# Side-chain replacements in a nanobody against TsaE

The target was the tRNA threonylcarbamoyladenosine biosynthesis protein TsaE from an Elusimicrobiota bacterium: MKYIATSVEETYKIASEIVKKYVKKYNIVFFLLYGNLGSGKTEFVKGVAEGLGFNKKQIKSPTFVYVTEVFNKKYKLFHIDFYRIEKKFVSDIVHDLLENIDLERKKMVFCFEWADKISYKTKLLLANITHAVIAEIKFKMVSSTERKIVVYEK

The starting binder was a 121-residue nanobody: QVQLVESGGGLVQAGGSLRLSCAASGYTVNIYSMGWFRQAPGKEREGVAAMHRFISIALYADSVKGRFTISRDKGKNTVYLQMDSLKPEDTATYYCAAQTVSENGGDFDHWGQGTQVTVSS

The target site comprised a largely nonpolar loop (P62 to Y66) preceded by Q58 and K60, a strand carrying E69, and a helical surface around I93, D96 and L97. Numbering is sequential along each chain and follows no antibody scheme. All structures and binding outcomes were computed, and none was tested by experiment. Each step was compared with the baseline, the best design up to that point.

## Step 1: F54->R/F108->H

F54->R/F108->H left predicted binding about the same, and the baseline was kept. Binder R54 exchanged packing against target N100 for a salt bridge to E69, but lay near the positive K76. Binder H108 lost the contact with target V65. Gains and losses may have cancelled.

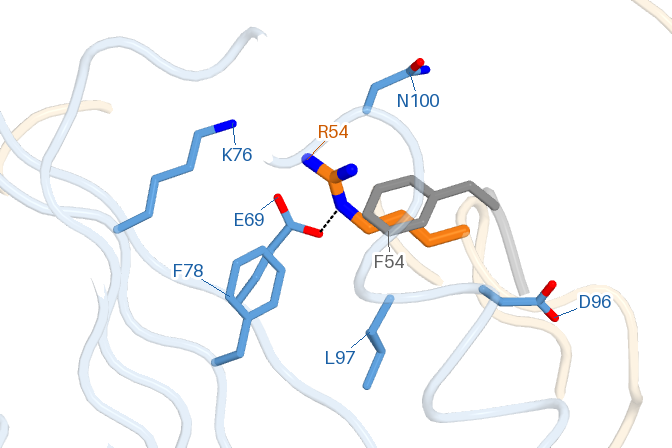
F54->R is shown near target E69, K76, F78 and N100, with the old side chain gray, the new one orange and the target blue. Throughout, dashed lines are the polar contacts of just the one model drawn; the text goes by what most predictions agree on, which may be fewer bonds.

## Step 2: I55->D/V101->L

Predicted affinity was lower with I55->D/V101->L, and the variant could not be placed reliably. Binder I55 had nestled among target Y66, V67, I93, D96 and L97. An aspartate would bring charge into this mostly nonpolar patch, beside another acid, a plausible penalty that was not separated from the effect of binder L101.

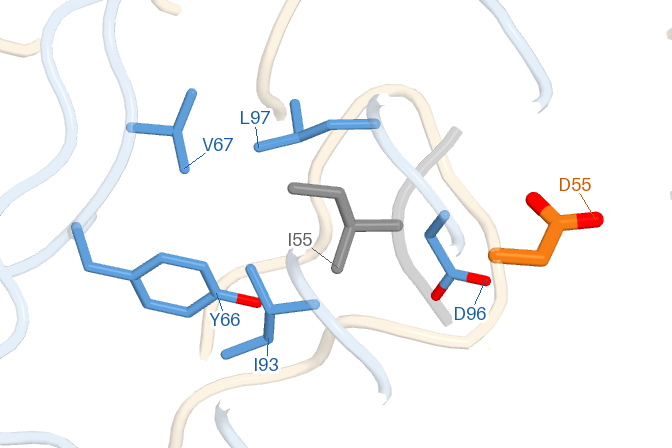
I55->D is overlaid on the earlier pose, among target Y66, V67, I93, D96 and L97.

## Step 3: S33->A/N104->R

S33->A/N104->R was computed to be favorable and became the baseline. In CDR1, A33 rested against target V65, which serine had only grazed, suggesting that a methyl group suited this nonpolar neighbor. Binder position 104 stayed at the fringe of target Q58, and neither replacement was tested alone.

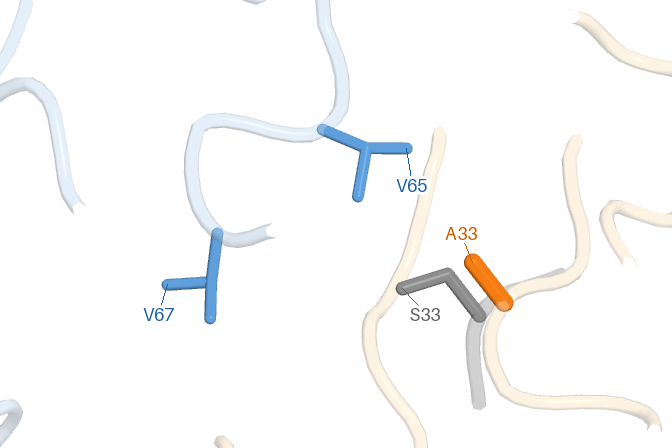
S33->A is shown beside target V65 and V67.

## Step 4: R53->Y/G105->R

With R53->Y/G105->R, predicted binding was much weaker, and no dependable pose emerged. Tyrosine could not reproduce the salt bridge from binder R53 to target E69. Arginine at 105 may also have crowded CDR3 or been repelled by target K60.

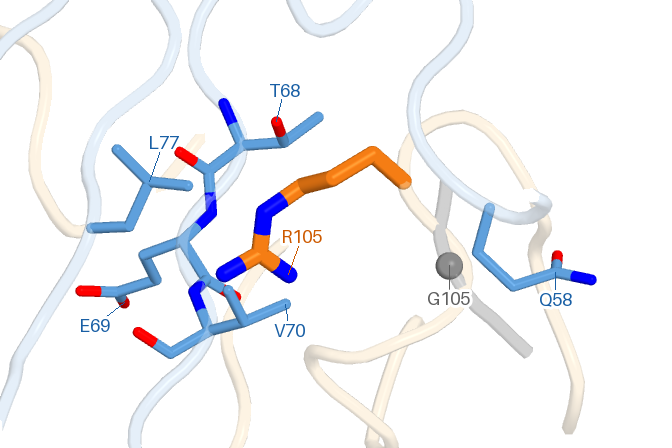
G105->R is overlaid on the earlier pose, near target Q58, T68, E69 and V70.

## Step 5: A50->K/V101->I

A50->K/V101->I sharply lowered predicted affinity and left the binding geometry uncertain. Binder A50 had sat against target F64, where a long, charged lysine would probably fit poorly. The change at binder V101, next to target F71, was chemically milder but could have contributed.

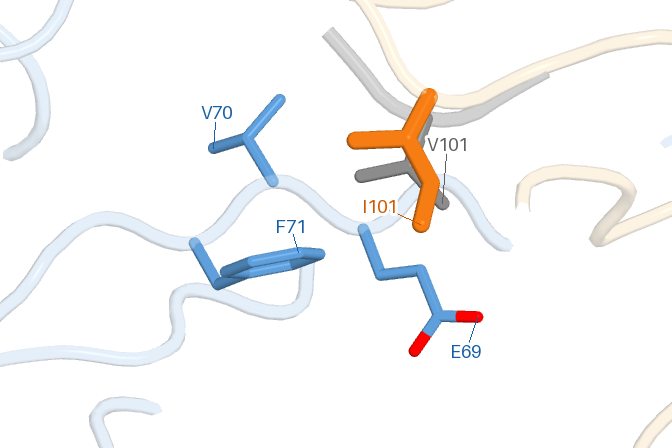
V101->I is overlaid on the earlier pose, beside target E69, V70 and F71.

## Step 6: S56->D/I57->V

S56->D/I57->V was computed to be strongly unfavorable, with no reliable model of the complex. Binder S56 had hydrogen-bonded to target D96, so aspartate likely turned an attraction into a repulsion. Shortening binder I57 may also have loosened its fit against target F89 and I93.

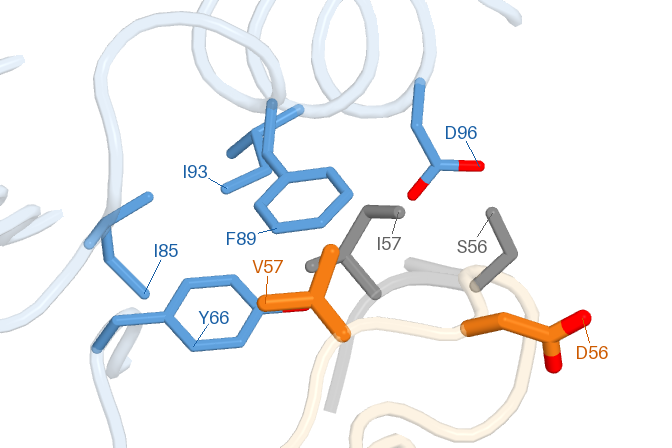
S56->D/I57->V is shown with target Y66, F89, I93 and D96.

## Step 7: F54->L/I57->P

Predicted binding was far weaker for F54->L/I57->P, whose placement was also unresolved. The backbone of binder I57 had hydrogen-bonded to target Y66, an arrangement that proline, rigid and lacking an amide hydrogen, could disrupt. Leucine at 54 also removed a ring that had met target F78 and N100.

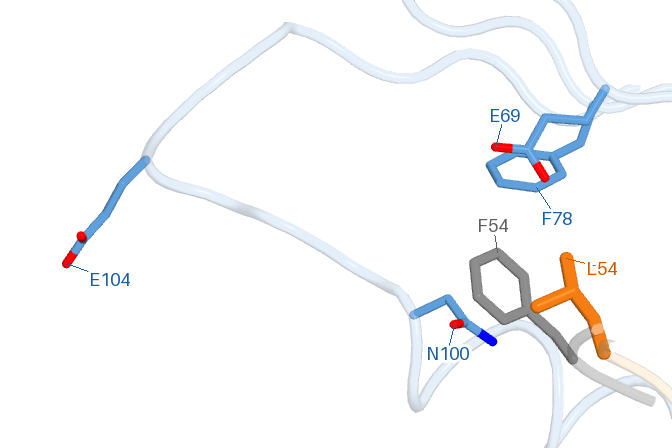
F54->L is shown near target E69, F78 and N100.

## Step 8: Q99->M/G106->P

Q99->M/G106->P gave much higher predicted affinity, and both CDR3 replacements were carried forward. Binder M99 packed against target P62 and V65, whereas glutamine had only brushed V65. Binder P106 met target Q58, K60, P62 and T68, where glycine had made no lasting contact. Added nonpolar surface, perhaps with a stiffer CDR3, could explain the joint gain.

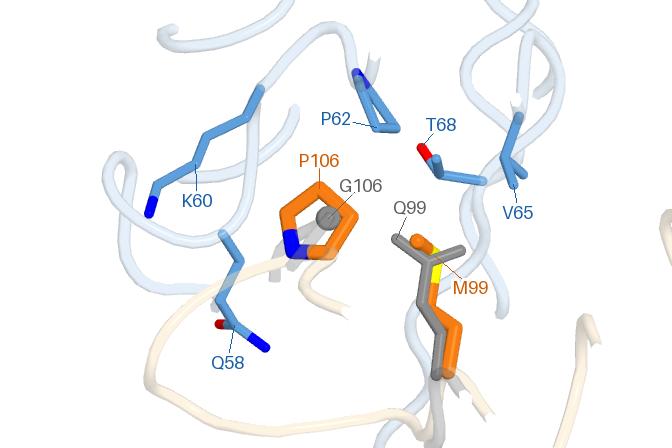
Q99->M/G106->P is shown with target Q58, K60, P62, V65 and T68.

## Step 9: Y32->N/F108->W

Predicted binding was stronger with Y32->N/F108->W, which became the baseline. Binder N32 hydrogen-bonded to target E69 in place of tyrosine's packing. Binder W108 kept the contact with target V65, reached P62 and hydrogen-bonded to the backbone of T63. Tryptophan offers a larger ring system and a donor that phenylalanine lacks, although either replacement could have driven the gain.

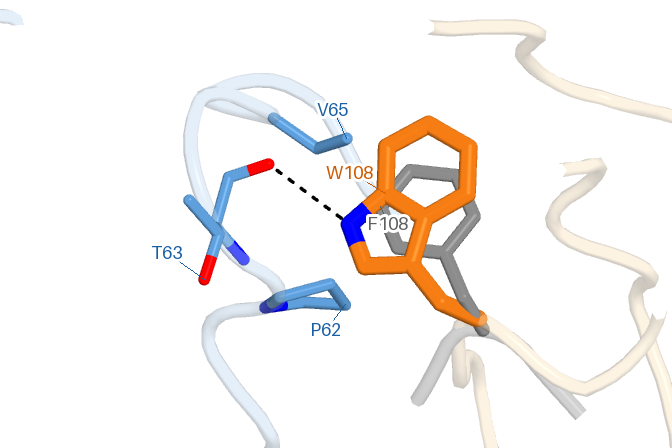
F108->W is shown beside target P62, T63 and V65.

## Step 10: R104->L/D107->Y

R104->L/D107->Y was computed to be unfavorable. Binder L104 preserved a backbone hydrogen bond to target K60, but Y107 gave up the salt bridge to that lysine and scarcely reached P62. The missing charge pair seemed the likelier cause, and binder W108 also lost contact with target P62.

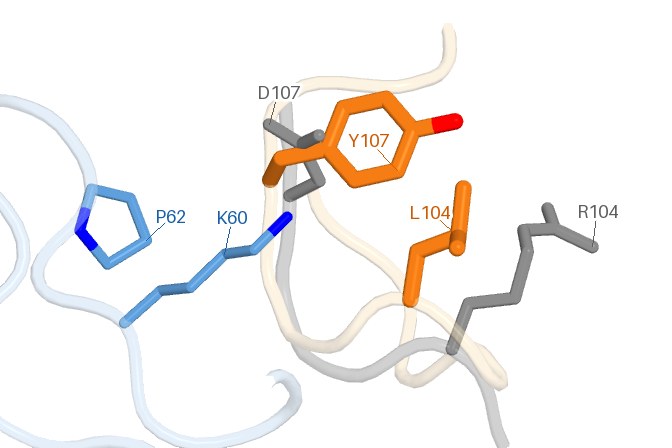
R104->L/D107->Y is shown near target K60 and P62.

## Step 11: I55->V/P106->G

Predicted affinity fell steeply with I55->V/P106->G. Binder V55 stayed in its patch, trading target I93 for V67. Binder G106, however, retained only glancing contact with target K60 and P62 and none with T68, pointing to the loss of proline as the larger cost.

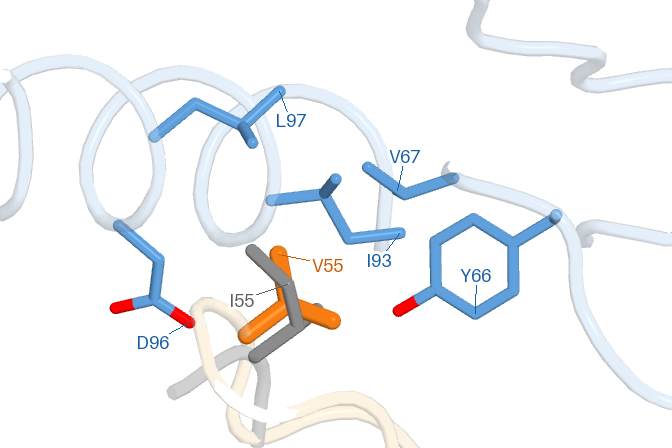
I55->V is shown among target Y66, V67, I93, D96 and L97.

## Step 12: P106->V/D107->W

P106->V/D107->W made predicted binding much weaker. Binder V106 touched target T68 but no longer K60 or P62, while binder W107 lay against K60 without pairing with its charge. Nonpolar bulk apparently could not stand in for the proline ring and the carboxylate together.

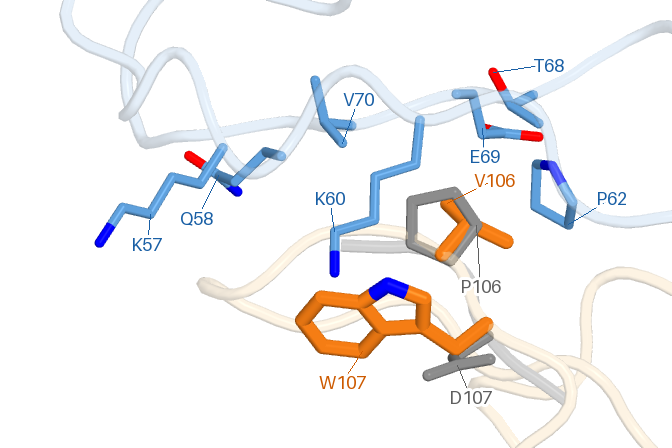
P106->V/D107->W is shown with target Q58, K60, P62 and T68.

## Step 13: H52->Y/L59->S

The CDR2 pair H52->Y/L59->S was computed to be highly unfavorable. Both new side chains formed hydrogen bonds, Y52 to target E69 and S59 to the backbone of target F64. These apparently did not repay the loss of leucine's packing against target Y66, R84 and I85. The salt bridge from binder D107 to target K60 also disappeared.

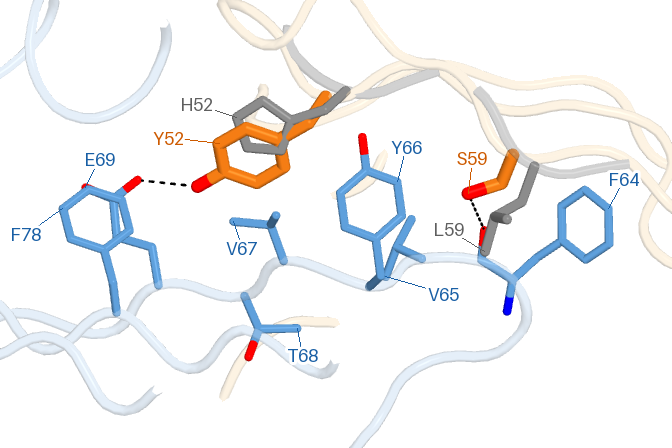
H52->Y/L59->S is shown with target F64, Y66, V67 and E69.

## Step 14: N32->D/L59->P

N32->D/L59->P lowered predicted affinity. Binder D32 set a negative charge beside target E69, where asparagine had made a hydrogen bond. Binder P59 kept only target Y66 of leucine's partners, and the backbone bond from binder I57 to Y66 was lost, possibly because proline distorted CDR2.

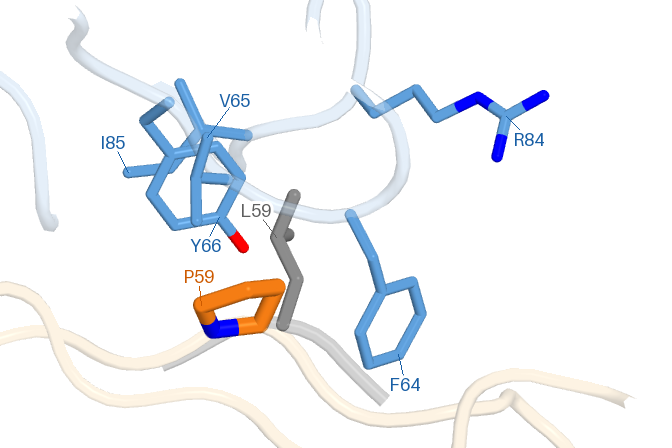
L59->P is shown near target F64, Y66, R84 and I85.

## Step 15: V101->I/G105->R

Predicted binding was far weaker after V101->I/G105->R. The local contacts did not explain this, since binder I101 gained target F71 and binder R105 settled against Q58. Nearby, binder R104 lost its backbone bond to target K60 and binder P106 left target P62, suggesting that the larger residues shifted CDR3.

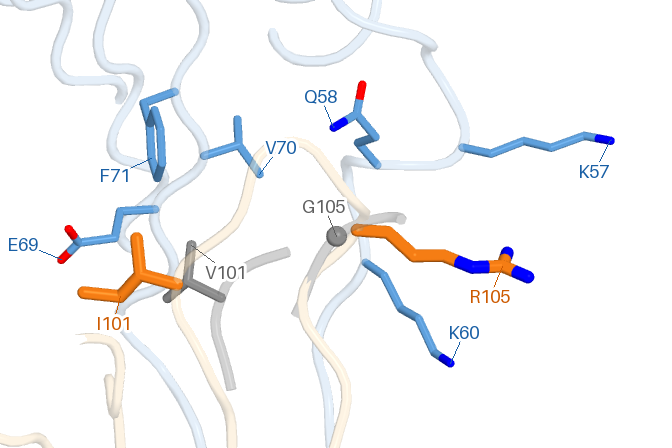
V101->I/G105->R is shown with target Q58, K60, E69 and F71.

## Step 16: I55->V/R104->E

Predicted affinity was essentially unchanged by I55->V/R104->E, which was not adopted. Binder E104 held the bond to target K60 despite the charge reversal, as a backbone interaction would allow. Binder V55 again traded target I93 for V67, and its apparent tolerance here further implicated P106->G in step 11.

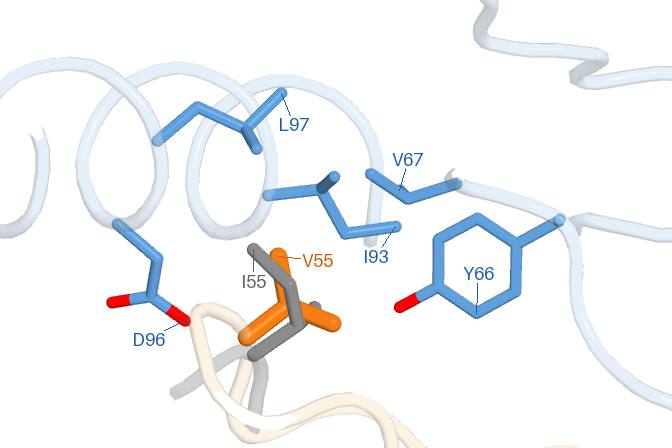
I55->V is shown beside target Y66, V67, I93, D96 and L97.

## Step 17: V101->I/P106->E

V101->I/P106->E weakened predicted binding. Binder E106 hydrogen-bonded to the backbone of target E69 but left K60 and P62, and the salt bridge of binder D107 was lost. Binder I101 again reached target F71. The new contacts seemed worth less than those surrendered along the target loop.

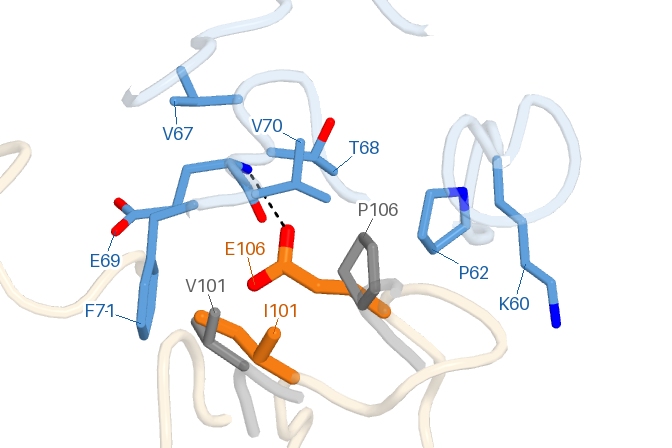
V101->I/P106->E is shown with target K60, P62, T68, E69 and F71.

## Step 18: L59->S/R104->L

L59->S/R104->L was computed to be unfavorable. Binder S59 bonded to the backbone of target F64 but gave up all of leucine's packing, a likely cost on this largely nonpolar surface. Binder L104 this time lost the backbone bond to target K60, so both positions may have contributed.

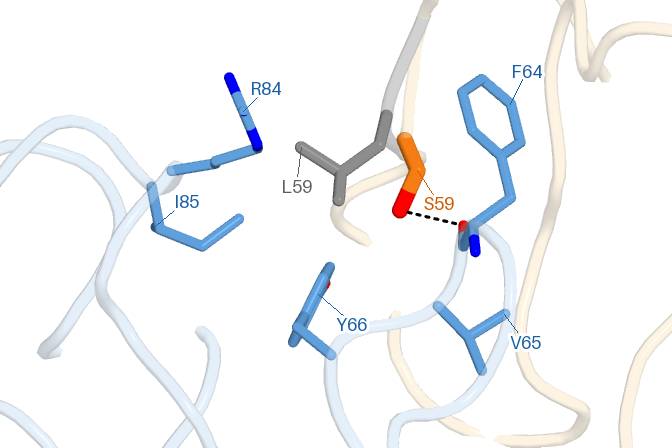
L59->S is shown near target F64, Y66, R84 and I85.

## The final design and what the site favored

The best design overall came from step 9: QVQLVESGGGLVQAGGSLRLSCAASGYTVNINAMGWFRQAPGKEREGVAAMHRFISIALYADSVKGRFTISRDKGKNTVYLQMDSLKPEDTATYYCAAMTVSERGPDWDHWGQGTQVTVSS

It carried Y32->N/S33->A/Q99->M/N104->R/G106->P/F108->W. Its interface was modelled with confidence, and its predicted binding was much stronger than that of the starting nanobody.

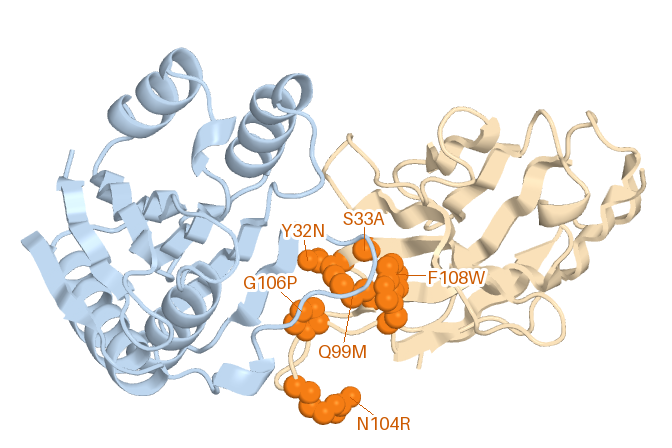
The final complex is shown with the target pale blue, the binder pale orange and the side chains that differ from the start as orange spheres.

Because replacements came in pairs, preferences at single positions remain inferences. The predictions favored close nonpolar coverage of the target loop from P62 to Y66, supplied by binder M99, P106 and W108 in CDR3 and by a small A50 and an aliphatic L59 in CDR2. On the helical surface, they favored branched nonpolar residues at binder 55 and 57. Around this core they favored matched polar partners: an acid at binder 107 for target K60, a hydroxyl at 56 for target D96, and a neutral amide at 32 for target E69. Binder 104 made contact through its backbone and appeared to accept either charge.

The predictions disfavored designs that placed acids beside target D96 or E69, put large cations at binder 50 or 105, introduced proline at 57 or 59, or replaced binder P106 or D107. Variants that gained hydrogen bonds while giving up the packing of binder L59 or P106 consistently had lower predicted affinity.